Student: The target is an HTH lysR-type domain-containing protein from Kozakia baliensis, with this sequence: MDTRRLAAFIKVVDVGSVTRAASLLHIAQPALSQQMVALEGEFRQKLLIRSPRGVSLTPAGRALYHHAHIMLRQEAEARRSVSQPGLVVSGEVCVGLAPSSSATSLALPLLRKVRVSGVRTYGTKKVH
The starting binder is an antibody Fv, a heavy-chain and a light-chain variable domain: VH: QVQLVQSGAEVKKPGASVKVSCKASGYFFDIGPLHWVRQAPGQGLEWIGKIYPDVDYTHFNQKFEDRATLTVDRSTSTVYMELSSLRSEDTAVYYCAKQEFTGLLYWGQGTTVTVSS VL: DIQMTQSPSSLSASVGDRVTITCRTSGNIGNGLAWYQQKPGKAPKLLIYNPDYKADAVPSRFSGSGSGTDYTLTISSLQPEDFATYYCQHHFGESFTFGGGTKVEIK

In silico complex, binder last:
């Protein structure tokens, strides 16, 4: 599942039109339409109801729309957390120092889930 | 949590313009539009329009199309609503609100705009 | 240009009563309907969206239902803190429309 495809799905729903969303995203309308069909195929569910008056959500579409917002917010938070030297973790997760670079990408999601209480590993800055 | 902080109260004369700011904390500009809604004293909510900050696209309630302008400064995560040719009936509290899902989930504290001679 | 009729415009009820507020649209189309609670001097608070999803921290006594042109907000057991004005909001294409509001007073 591609978060860019989820972002496109949200745009289609928010604007209420595949054609207008395609224009705003600077892609061809047939390509965006095919991305929506592919997303529906991935979940084996109709997600969108298309009509002359616009686009709306099926029950499955509403569920995906809700989770897509959560997933994209988490992606943005992860990017911000990684780009901030000296670590200030937004939300409930405190990211510890990771001396081994080869394991960092796999360990980061686990650390977010396991270490919730505000352990301050950066206050000393000597944990090398 | 997204937080929306608006600029302070304004007192204006008829015919003037007002520009209200709405500063967002967090990453809210990546997804979904920001809306402006007003409420005159003792009245209901009235939708003004919305802006998609990521593509700088706007859409307005027809009532406001001629007088309202929405702009964004992505570097400061701030949206601005400007309303021109003010009249006494434009006296209201002006809210910015961030759409999440199909509803307006996060609201600014409101900015009182008073238009009086 | 879809219009919304919210009813009643006001009501009084006792603590523990079941309260139902109705929102009717002039046309059948939209991406969903939302419900808001507003207390005096405060910004509106989202209660319900996609007619039947509850926003975070909204008490279980609040529920939404409906489809097509008729939607309801139900408070199953009214509490003293539920004194407020309630608004429906419909999303039609790119435009948003609010209902006229329902003021709920506690006896």
């Amino acid at each position: 599942m591609d978060t860019r495809r989820l972002a496109a799905f949200i745009k289609v729903v928010d604007v209420g039109s595949v054609t207008r969303a395609a224009s705003l995203l600077h892609i061809a309308q047939p390509a965006l339409s095919q991305q929506m069909v592919a997303l529906e195929g991935e979940f084996r569910q109709k997600l969108l109801i298309r009509s002359p008056r616009g686009v709306s959500l099926t029950p499955a579409g509403r569920a995906l729309y809700h989770h897509a917002h959560i997933m994209l917010r988490q992606e943005a938070e992860a990017r911000r957390s990684v780009s901030q030297p000296g670590l200030v973790v937004s939300g409930e997760v405190c990211v510890g120092l990771a001396p081994s670079s080869s394991a960092t990408s796999l360990a980061l999601p686990l650390l977010r889930k396991v270490r919730v209480s505000g352990v301050r590993t950066y206050g000393t800055k000597k944990v090398h | 949590q997204v937080q929306l902080v608006q600029s302070g109260a304004e007192v204006k004369k008829p015919g003037a313009s007002v520009k209200v700011s709405c500063k967002a904390s967090g990453y809210f500009f990546d997804i979904g539009p920001l809306h402006w809604v007003r409420q005159a004293p003792g009245q209901g909510l009235e939708w003004i329009g919305k802006i998609y900050p990521d593509v700088d696209y706007t859409h307005f309630n027809q009532k406001f199309e001629d007088r309202a302008t929405l702009t964004v400064d992505r570097s400061t995560s701030t949206v601005y609503m400007e309303l021109s040719s003010l009249r006494s009936e434009d006296t209201a509290v002006y809210y910015c609100a961030k759409q999440e899902f199909t509803g307006l989930l996060y609201w600014g504290q409101g900015t009182t705009v008073t238009v009086s001679s | 240009d879809i219009q919304m009729t919210q009813s009643p415009s006001s009501l009084s009820a006792s603590v523990g009563d079941r309260v139902t507020i109705t929102c009717r649209t002039s046309g059948n189309i939209g991406n969903g309907l939302a419900w808001y609670q507003q207390k005096p001097g405060k910004a509106p608070k989202l209660l319900i969206y996609n007619p039947d999803y509850k926003a975070d921290a909204v008490p279980s006594r609040f529920s939404g239902s409906g489809s097509g042109t008729d939607y309801t907000l139900t408070i199953s057991s009214l509490q003293p803190e539920d004194f407020a004005t309630y608004y429906c909001q419909h999303h039609f294409g790119e435009s948003f429309t609010f209902g006229g509001g329902t003021k709920v007073e506690i006896k």
Which part of the target does it face, and how firm is the evidence?

Tutor: The site combines helical residues between Ile10 and Leu24 and between Arg62 and Arg80, the short strand Val55 to Leu57, and loops around Arg53 and Leu97. It mixes greasy side chains with charged ones, mostly positive. The starting design has no reliable placement here. All structures and binding effects we discuss are computed, not measured, so each is a prediction. Numbering runs sequentially along each chain, and any residue I name without a chain is the target's.

Student: In the second light-chain CDR, what does the light-chain mutation N50W do?

Tutor: It is predicted to be neutral, so the starting design remains the best design so far. Asn50 has no trustworthy contacts to compare with. In the variant, light-chain Trp50 lies against Leu57, Arg62, Tyr65 and His66. That is a broad aromatic contact, and the model doesn't show why it brings no gain.

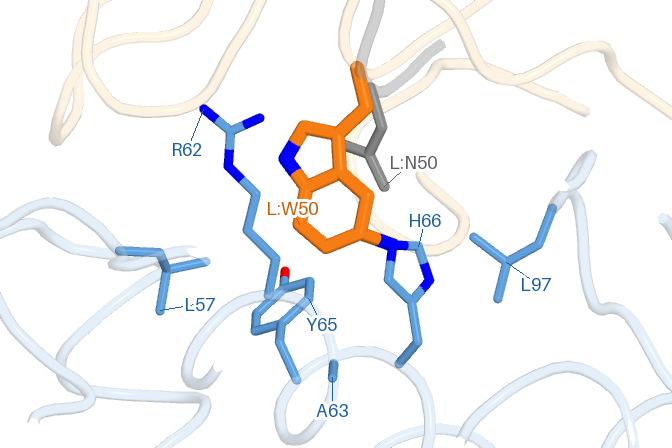
Light-chain N50W near Leu57, Arg62, Ala63, Tyr65, His66 and Leu97, with the old side chain gray, the new one orange and the target blue. Here and below, any dashes link polar atoms that lie close in one sampled model; only those that persist from model to model count as bonds in the text.

Student: What if that loop carries two mutations at once, light-chain N50Q and Y53V?

Tutor: The pair is predicted to be harmless but no improvement, and it is not kept. Gln50 stays polar, while Val53 gives up an aromatic ring. Neither the old nor the new side chains are placed reliably, so the contacts offer no explanation.

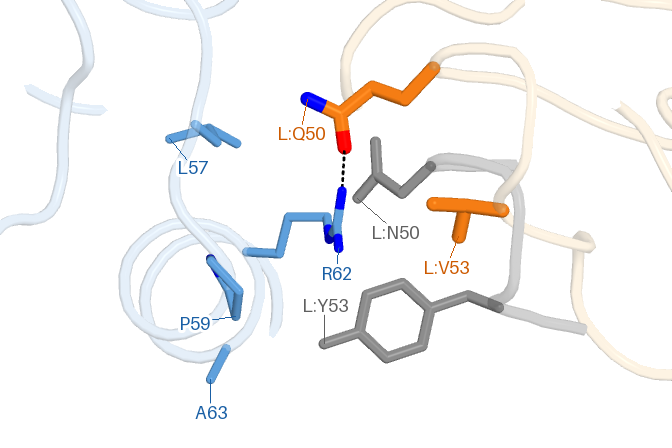
Light-chain N50Q and Y53V, with Leu57, Pro59, Arg62 and Ala63 of the target.

Student: Moving to the third heavy-chain CDR, what about the heavy-chain mutation Q99W?

Tutor: The predicted effect is neutral, and the starting design still stands. Gln99 has no dependable contact beforehand, and Trp99 forms a hydrogen bond to Tyr65. One new polar contact may simply be too little to matter.

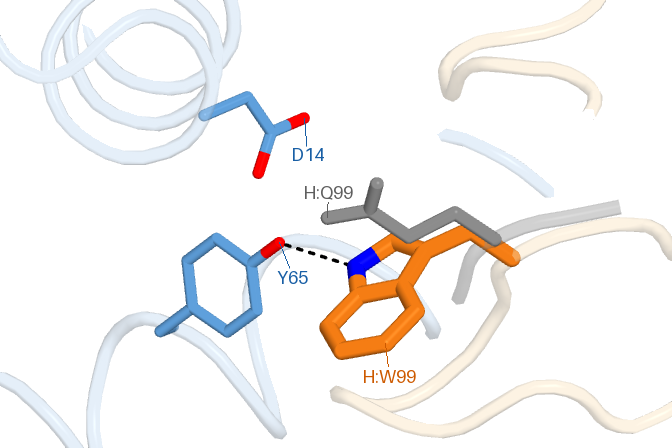
Heavy-chain Q99W, with Asp14 and Tyr65 of the target.

Student: And the light-chain mutation G93R, in the third light-chain CDR?

Tutor: This variant is predicted to bind more tightly, and it becomes the best design so far. Glycine has no side chain to offer, whereas Arg93 hydrogen bonds to the backbone of Arg53. That new reach probably accounts for the gain. The partner is the backbone, not Arg53's like-charged side chain.

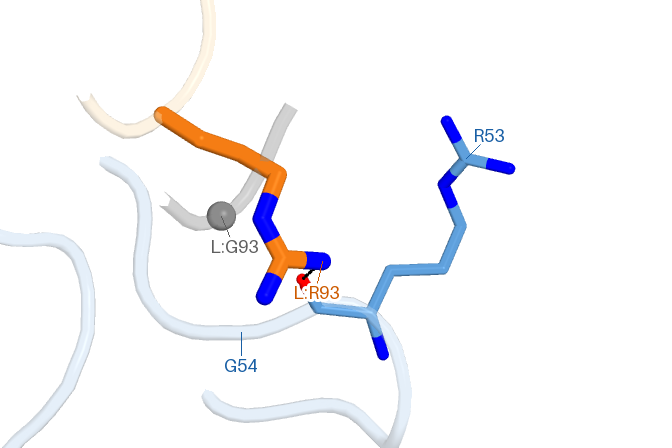
Light-chain G93R, with Arg53 and Gly54 of the target.

Student: Next come two together: heavy-chain Y52F in the second CDR and light-chain H91R in the third. What happens?

Tutor: The predicted effect is strongly positive, and both mutations are carried forward. Heavy-chain Tyr52 sits against Lys11, while Phe52 sits against Asp14 and Val15. Light-chain His91 touches Asp14, while Arg91 hydrogen bonds to the backbone of Val13, Asp14 and Val55. The whole pose also shifts, bringing heavy-chain Pro33 against Asp14. Arginine can make several hydrogen bonds at once, which probably helps, but nothing here separates its share from that of Phe52.

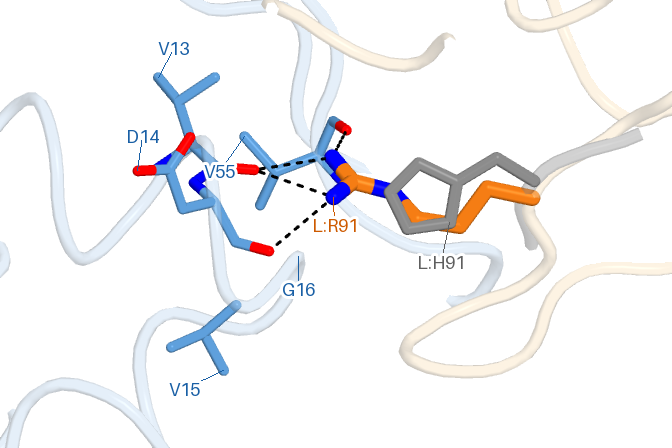
Light-chain H91R, with the old binder laid onto the new pose, near Val13, Asp14, Val15, Gly16 and Val55.

Student: What do heavy-chain F101V and light-chain E94W do, both in third CDRs?

Tutor: Together they are predicted to be deleterious, so neither is kept. Heavy-chain Phe101 packs against Arg62 and Tyr65, and Val101 keeps only a marginal contact with Tyr65. Light-chain Glu94 forms a salt bridge with Arg20, and Trp94 loses it. A smaller side chain and a missing negative charge could each hurt, and the variant can't tell us which matters more.

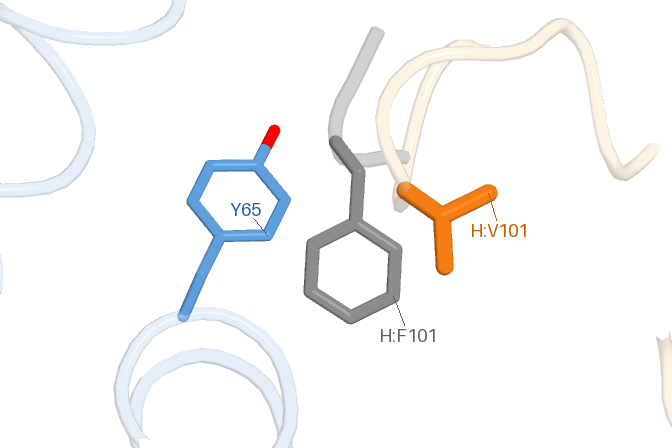
Heavy-chain F101V, with the old binder laid onto the new pose, near Tyr65.

Student: At that same heavy-chain position, what about F101Y alone?

Tutor: The predicted effect is positive, and Tyr101 joins the best design so far. Phe101 already covers Arg62 and Tyr65. Tyr101 keeps those contacts, adds Val13 and Leu57, and its side chain hydrogen bonds to the backbone of Leu57. The likely reason is that tyrosine keeps the aromatic ring and adds a polar hydroxyl.

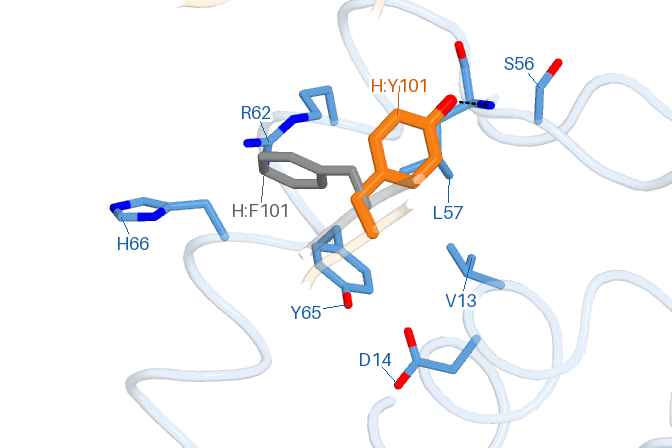
Heavy-chain F101Y, with Val13, Asp14, Ser56, Leu57, Arg62, Tyr65 and His66 of the target.

Student: Now heavy-chain Y57I, in the second CDR, combined with Y101N in the third?

Tutor: The pair is predicted to bind far more weakly, and both are dropped. Tyr57 hydrogen bonds to Arg20 and packs against it and Leu24, whereas Ile57 touches only Leu24. Tyr101 gives up Val13, Leu57 and Arg62 when it becomes Asn101, which still packs against Tyr65. Both changes remove an aromatic ring, a plausible cause, but the blame can't be divided.

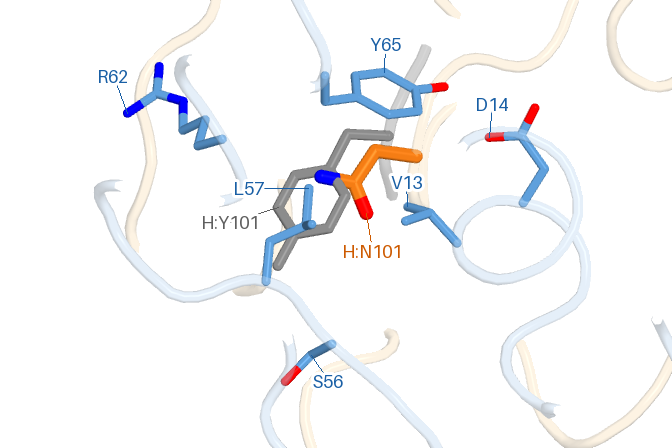
Heavy-chain Y101N, with Val13, Asp14, Ser56, Leu57, Arg62 and Tyr65 of the target.

Student: What about heavy-chain V55L with light-chain R93G?

Tutor: This variant is predicted to be harmful, and the best design so far is unchanged. Heavy-chain Leu55 keeps Val55's contact with Leu24 and adds Lys11. Light-chain Arg93 hydrogen bonds to the backbone of Pro52 and Arg53, and Gly93 leaves only faint contact with Val15 and Arg53. The lost arginine side chain looks the likelier cause, though the pairing leaves that unproven.

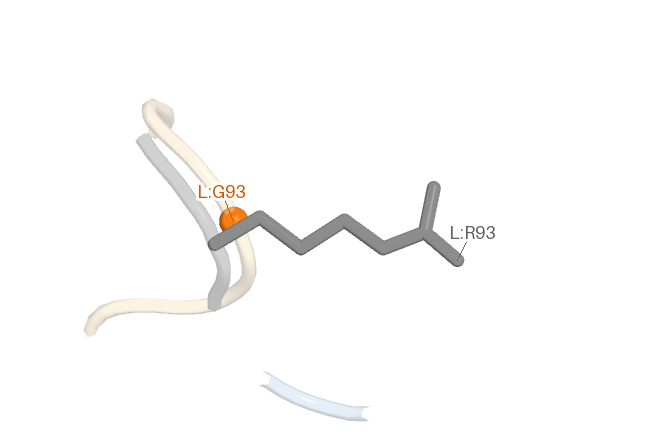
Light-chain R93G, with the old binder laid onto the new pose and no target residue close enough to be drawn.

Student: And R93G again, this time with heavy-chain F52D?

Tutor: The predicted effect is strongly negative, so neither is kept. Heavy-chain Phe52 packs against Lys11, Asp14 and Val15. Asp52 gains a salt bridge with Lys11 but gives up the other two, and light-chain Gly93 has no steady contact at all. Placing a negative charge near Asp14 may add to the harm, but the two mutations aren't separated.

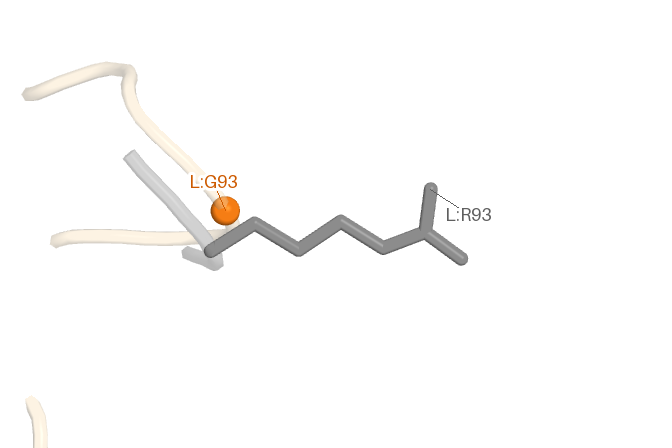
Light-chain R93G in the variant with heavy-chain F52D, with the old binder laid onto the new pose and no target residue close enough to be drawn.

Student: In the first heavy-chain CDR, what does Y27L do?

Tutor: It is predicted to be neutral, and Tyr27 stays. Tyr27 packs against Leu72, Arg73 and Tyr122, while Leu27 has no lasting contact. Losing those contacts without a predicted penalty suggests they contribute little.

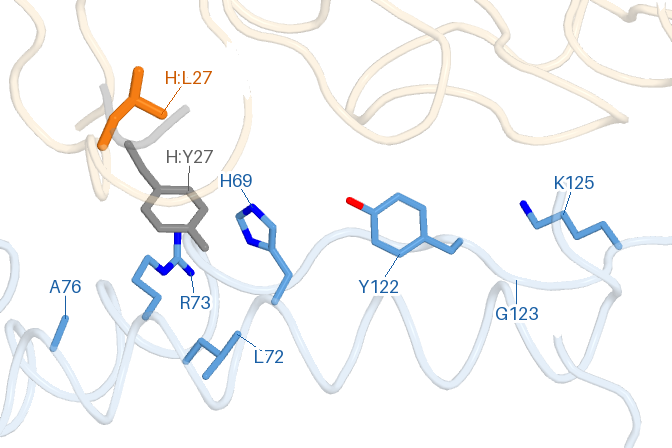
Heavy-chain Y27L, with His69, Leu72, Arg73, Ala76, Tyr122, Gly123 and Lys125 of the target.

Student: What about heavy-chain E100W in the third CDR, paired with light-chain Y49S in the framework?

Tutor: The pair is predicted to be beneficial, and both are carried forward. Heavy-chain Glu100 only grazes Tyr65, whereas Trp100 spreads over Tyr65, His66, His69 and Leu97. Light-chain Ser49 loses most of Tyr49's contact with Arg62. The large new aromatic surface is the likelier source of the gain, but the variant doesn't isolate it.

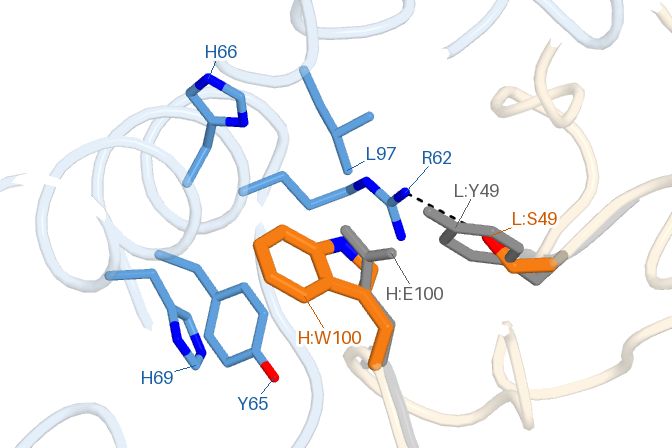
Heavy-chain E100W and light-chain Y49S, with the old binder laid onto the new pose, near Arg62, Tyr65, His66, His69 and Leu97.

Student: Does heavy-chain W100Y change anything?

Tutor: It is predicted to be neutral, so Trp100 stays. Tyr100 still packs against Tyr65 and His69, loses Leu97, and hydrogen bonds to His66. Either aromatic residue seems to suit this patch.

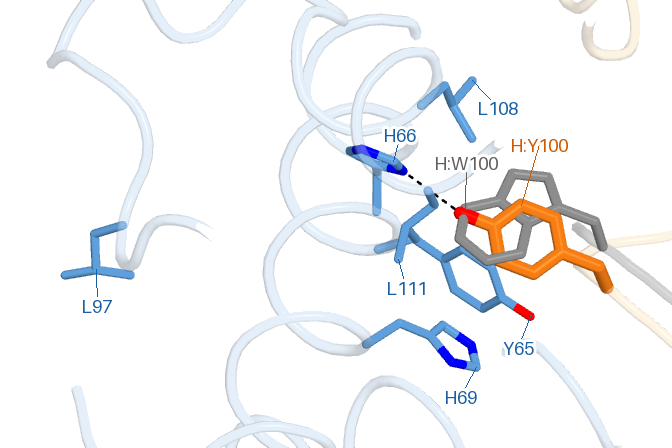
Heavy-chain W100Y, with Tyr65, His66, His69, Leu97, Leu108 and Leu111 of the target.

Student: And W100Y together with light-chain G30I, in the first light-chain CDR?

Tutor: Again there is no predicted change, and neither is adopted. Heavy-chain Tyr100 keeps Tyr65 and His69. Light-chain Gly30 scarcely meets Arg53, while Ile30 reaches Arg53, Gly54, Val55 and Ser56. The contacts don't explain why this extra surface goes unrewarded.

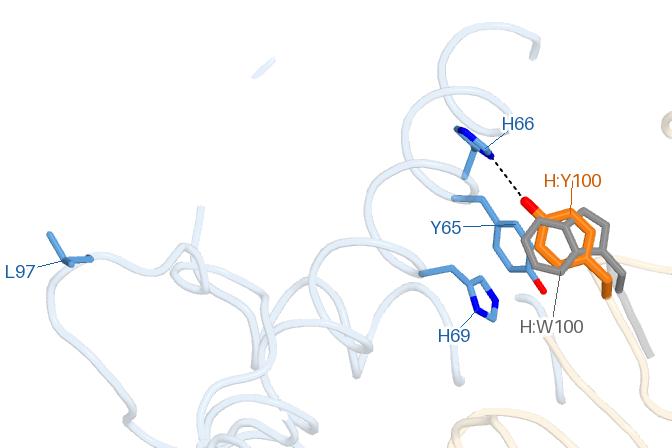
Heavy-chain W100Y in the variant with light-chain G30I, with Tyr65, His66, His69 and Leu97 of the target.

Student: What does the light-chain mutation R91Y do?

Tutor: It is predicted to bind more weakly, so Arg91 stays. Arg91 hydrogen bonds to the backbone of Val13, Asp14 and Val55, whereas Tyr91 does so only to Asp14 and Val15. Heavy-chain Gln99 also loses its hydrogen bond to the backbone of Asp14. Tyrosine probably can't match arginine's capacity for several hydrogen bonds.

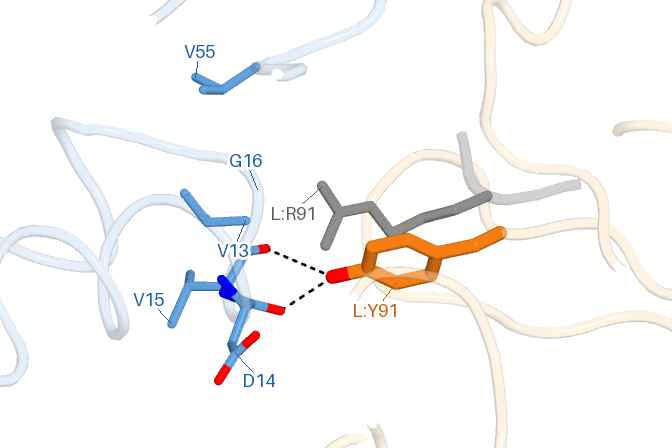
Light-chain R91Y, with Val13, Asp14, Val15, Gly16 and Val55 of the target.

Student: Which design ends up best overall?

Tutor: The variant that brought in heavy-chain E100W and light-chain Y49S. It also carries heavy-chain Y52F and F101Y and light-chain H91R and G93R, and it is predicted to bind far more tightly than the start. Its sequence is: VH: QVQLVQSGAEVKKPGASVKVSCKASGYFFDIGPLHWVRQAPGQGLEWIGKIFPDVDYTHFNQKFEDRATLTVDRSTSTVYMELSSLRSEDTAVYYCAKQWYTGLLYWGQGTTVTVSS VL: DIQMTQSPSSLSASVGDRVTITCRTSGNIGNGLAWYQQKPGKAPKLLISNPDYKADAVPSRFSGSGSGTDYTLTISSLQPEDFATYYCQHRFRESFTFGGGTKVEIK

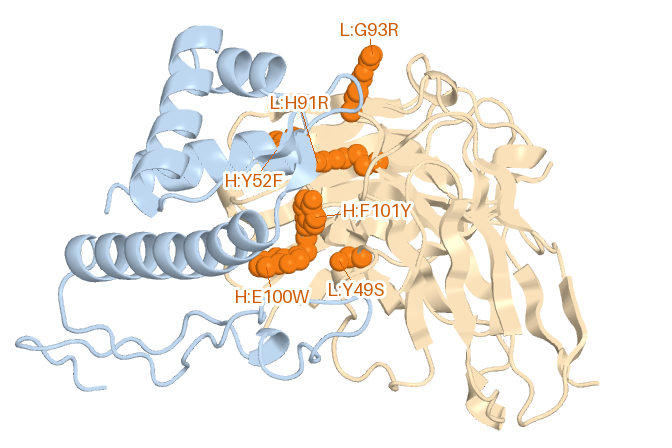
The whole final complex, with the target pale blue, the binder pale orange, and side chains that differ from the start as orange spheres.

Student: So what does this target want from a binder?

Tutor: The predictions favor aromatic side chains from the heavy chain and arginines from the light chain. The clearest heavy-chain position is 101, where tyrosine beats phenylalanine on its own; valine and asparagine appear only in losing pairs. Position 100 accepts tryptophan or tyrosine equally well against Tyr65 and His69. Phenylalanine at 52 suits Asp14 and Val15, and tyrosine at 57 suits Arg20 and Leu24, though both were tested only in pairs.

On the light chain, Arg91 is favored over tyrosine in a direct swap, holding the backbone around Val13, Asp14 and Val55. Arg93 helps when added alone, and both pairs that remove it lose. Glu94 offers a fitting negative charge to Arg20, but its value is not isolated.

The predictions advise against shrinking heavy-chain 101, putting an acid at heavy-chain 52, or giving up either light-chain arginine. They also warn against chasing contact for its own sake: heavy-chain 27 can lose its contacts, and light-chain 30 can gain several, with no predicted change.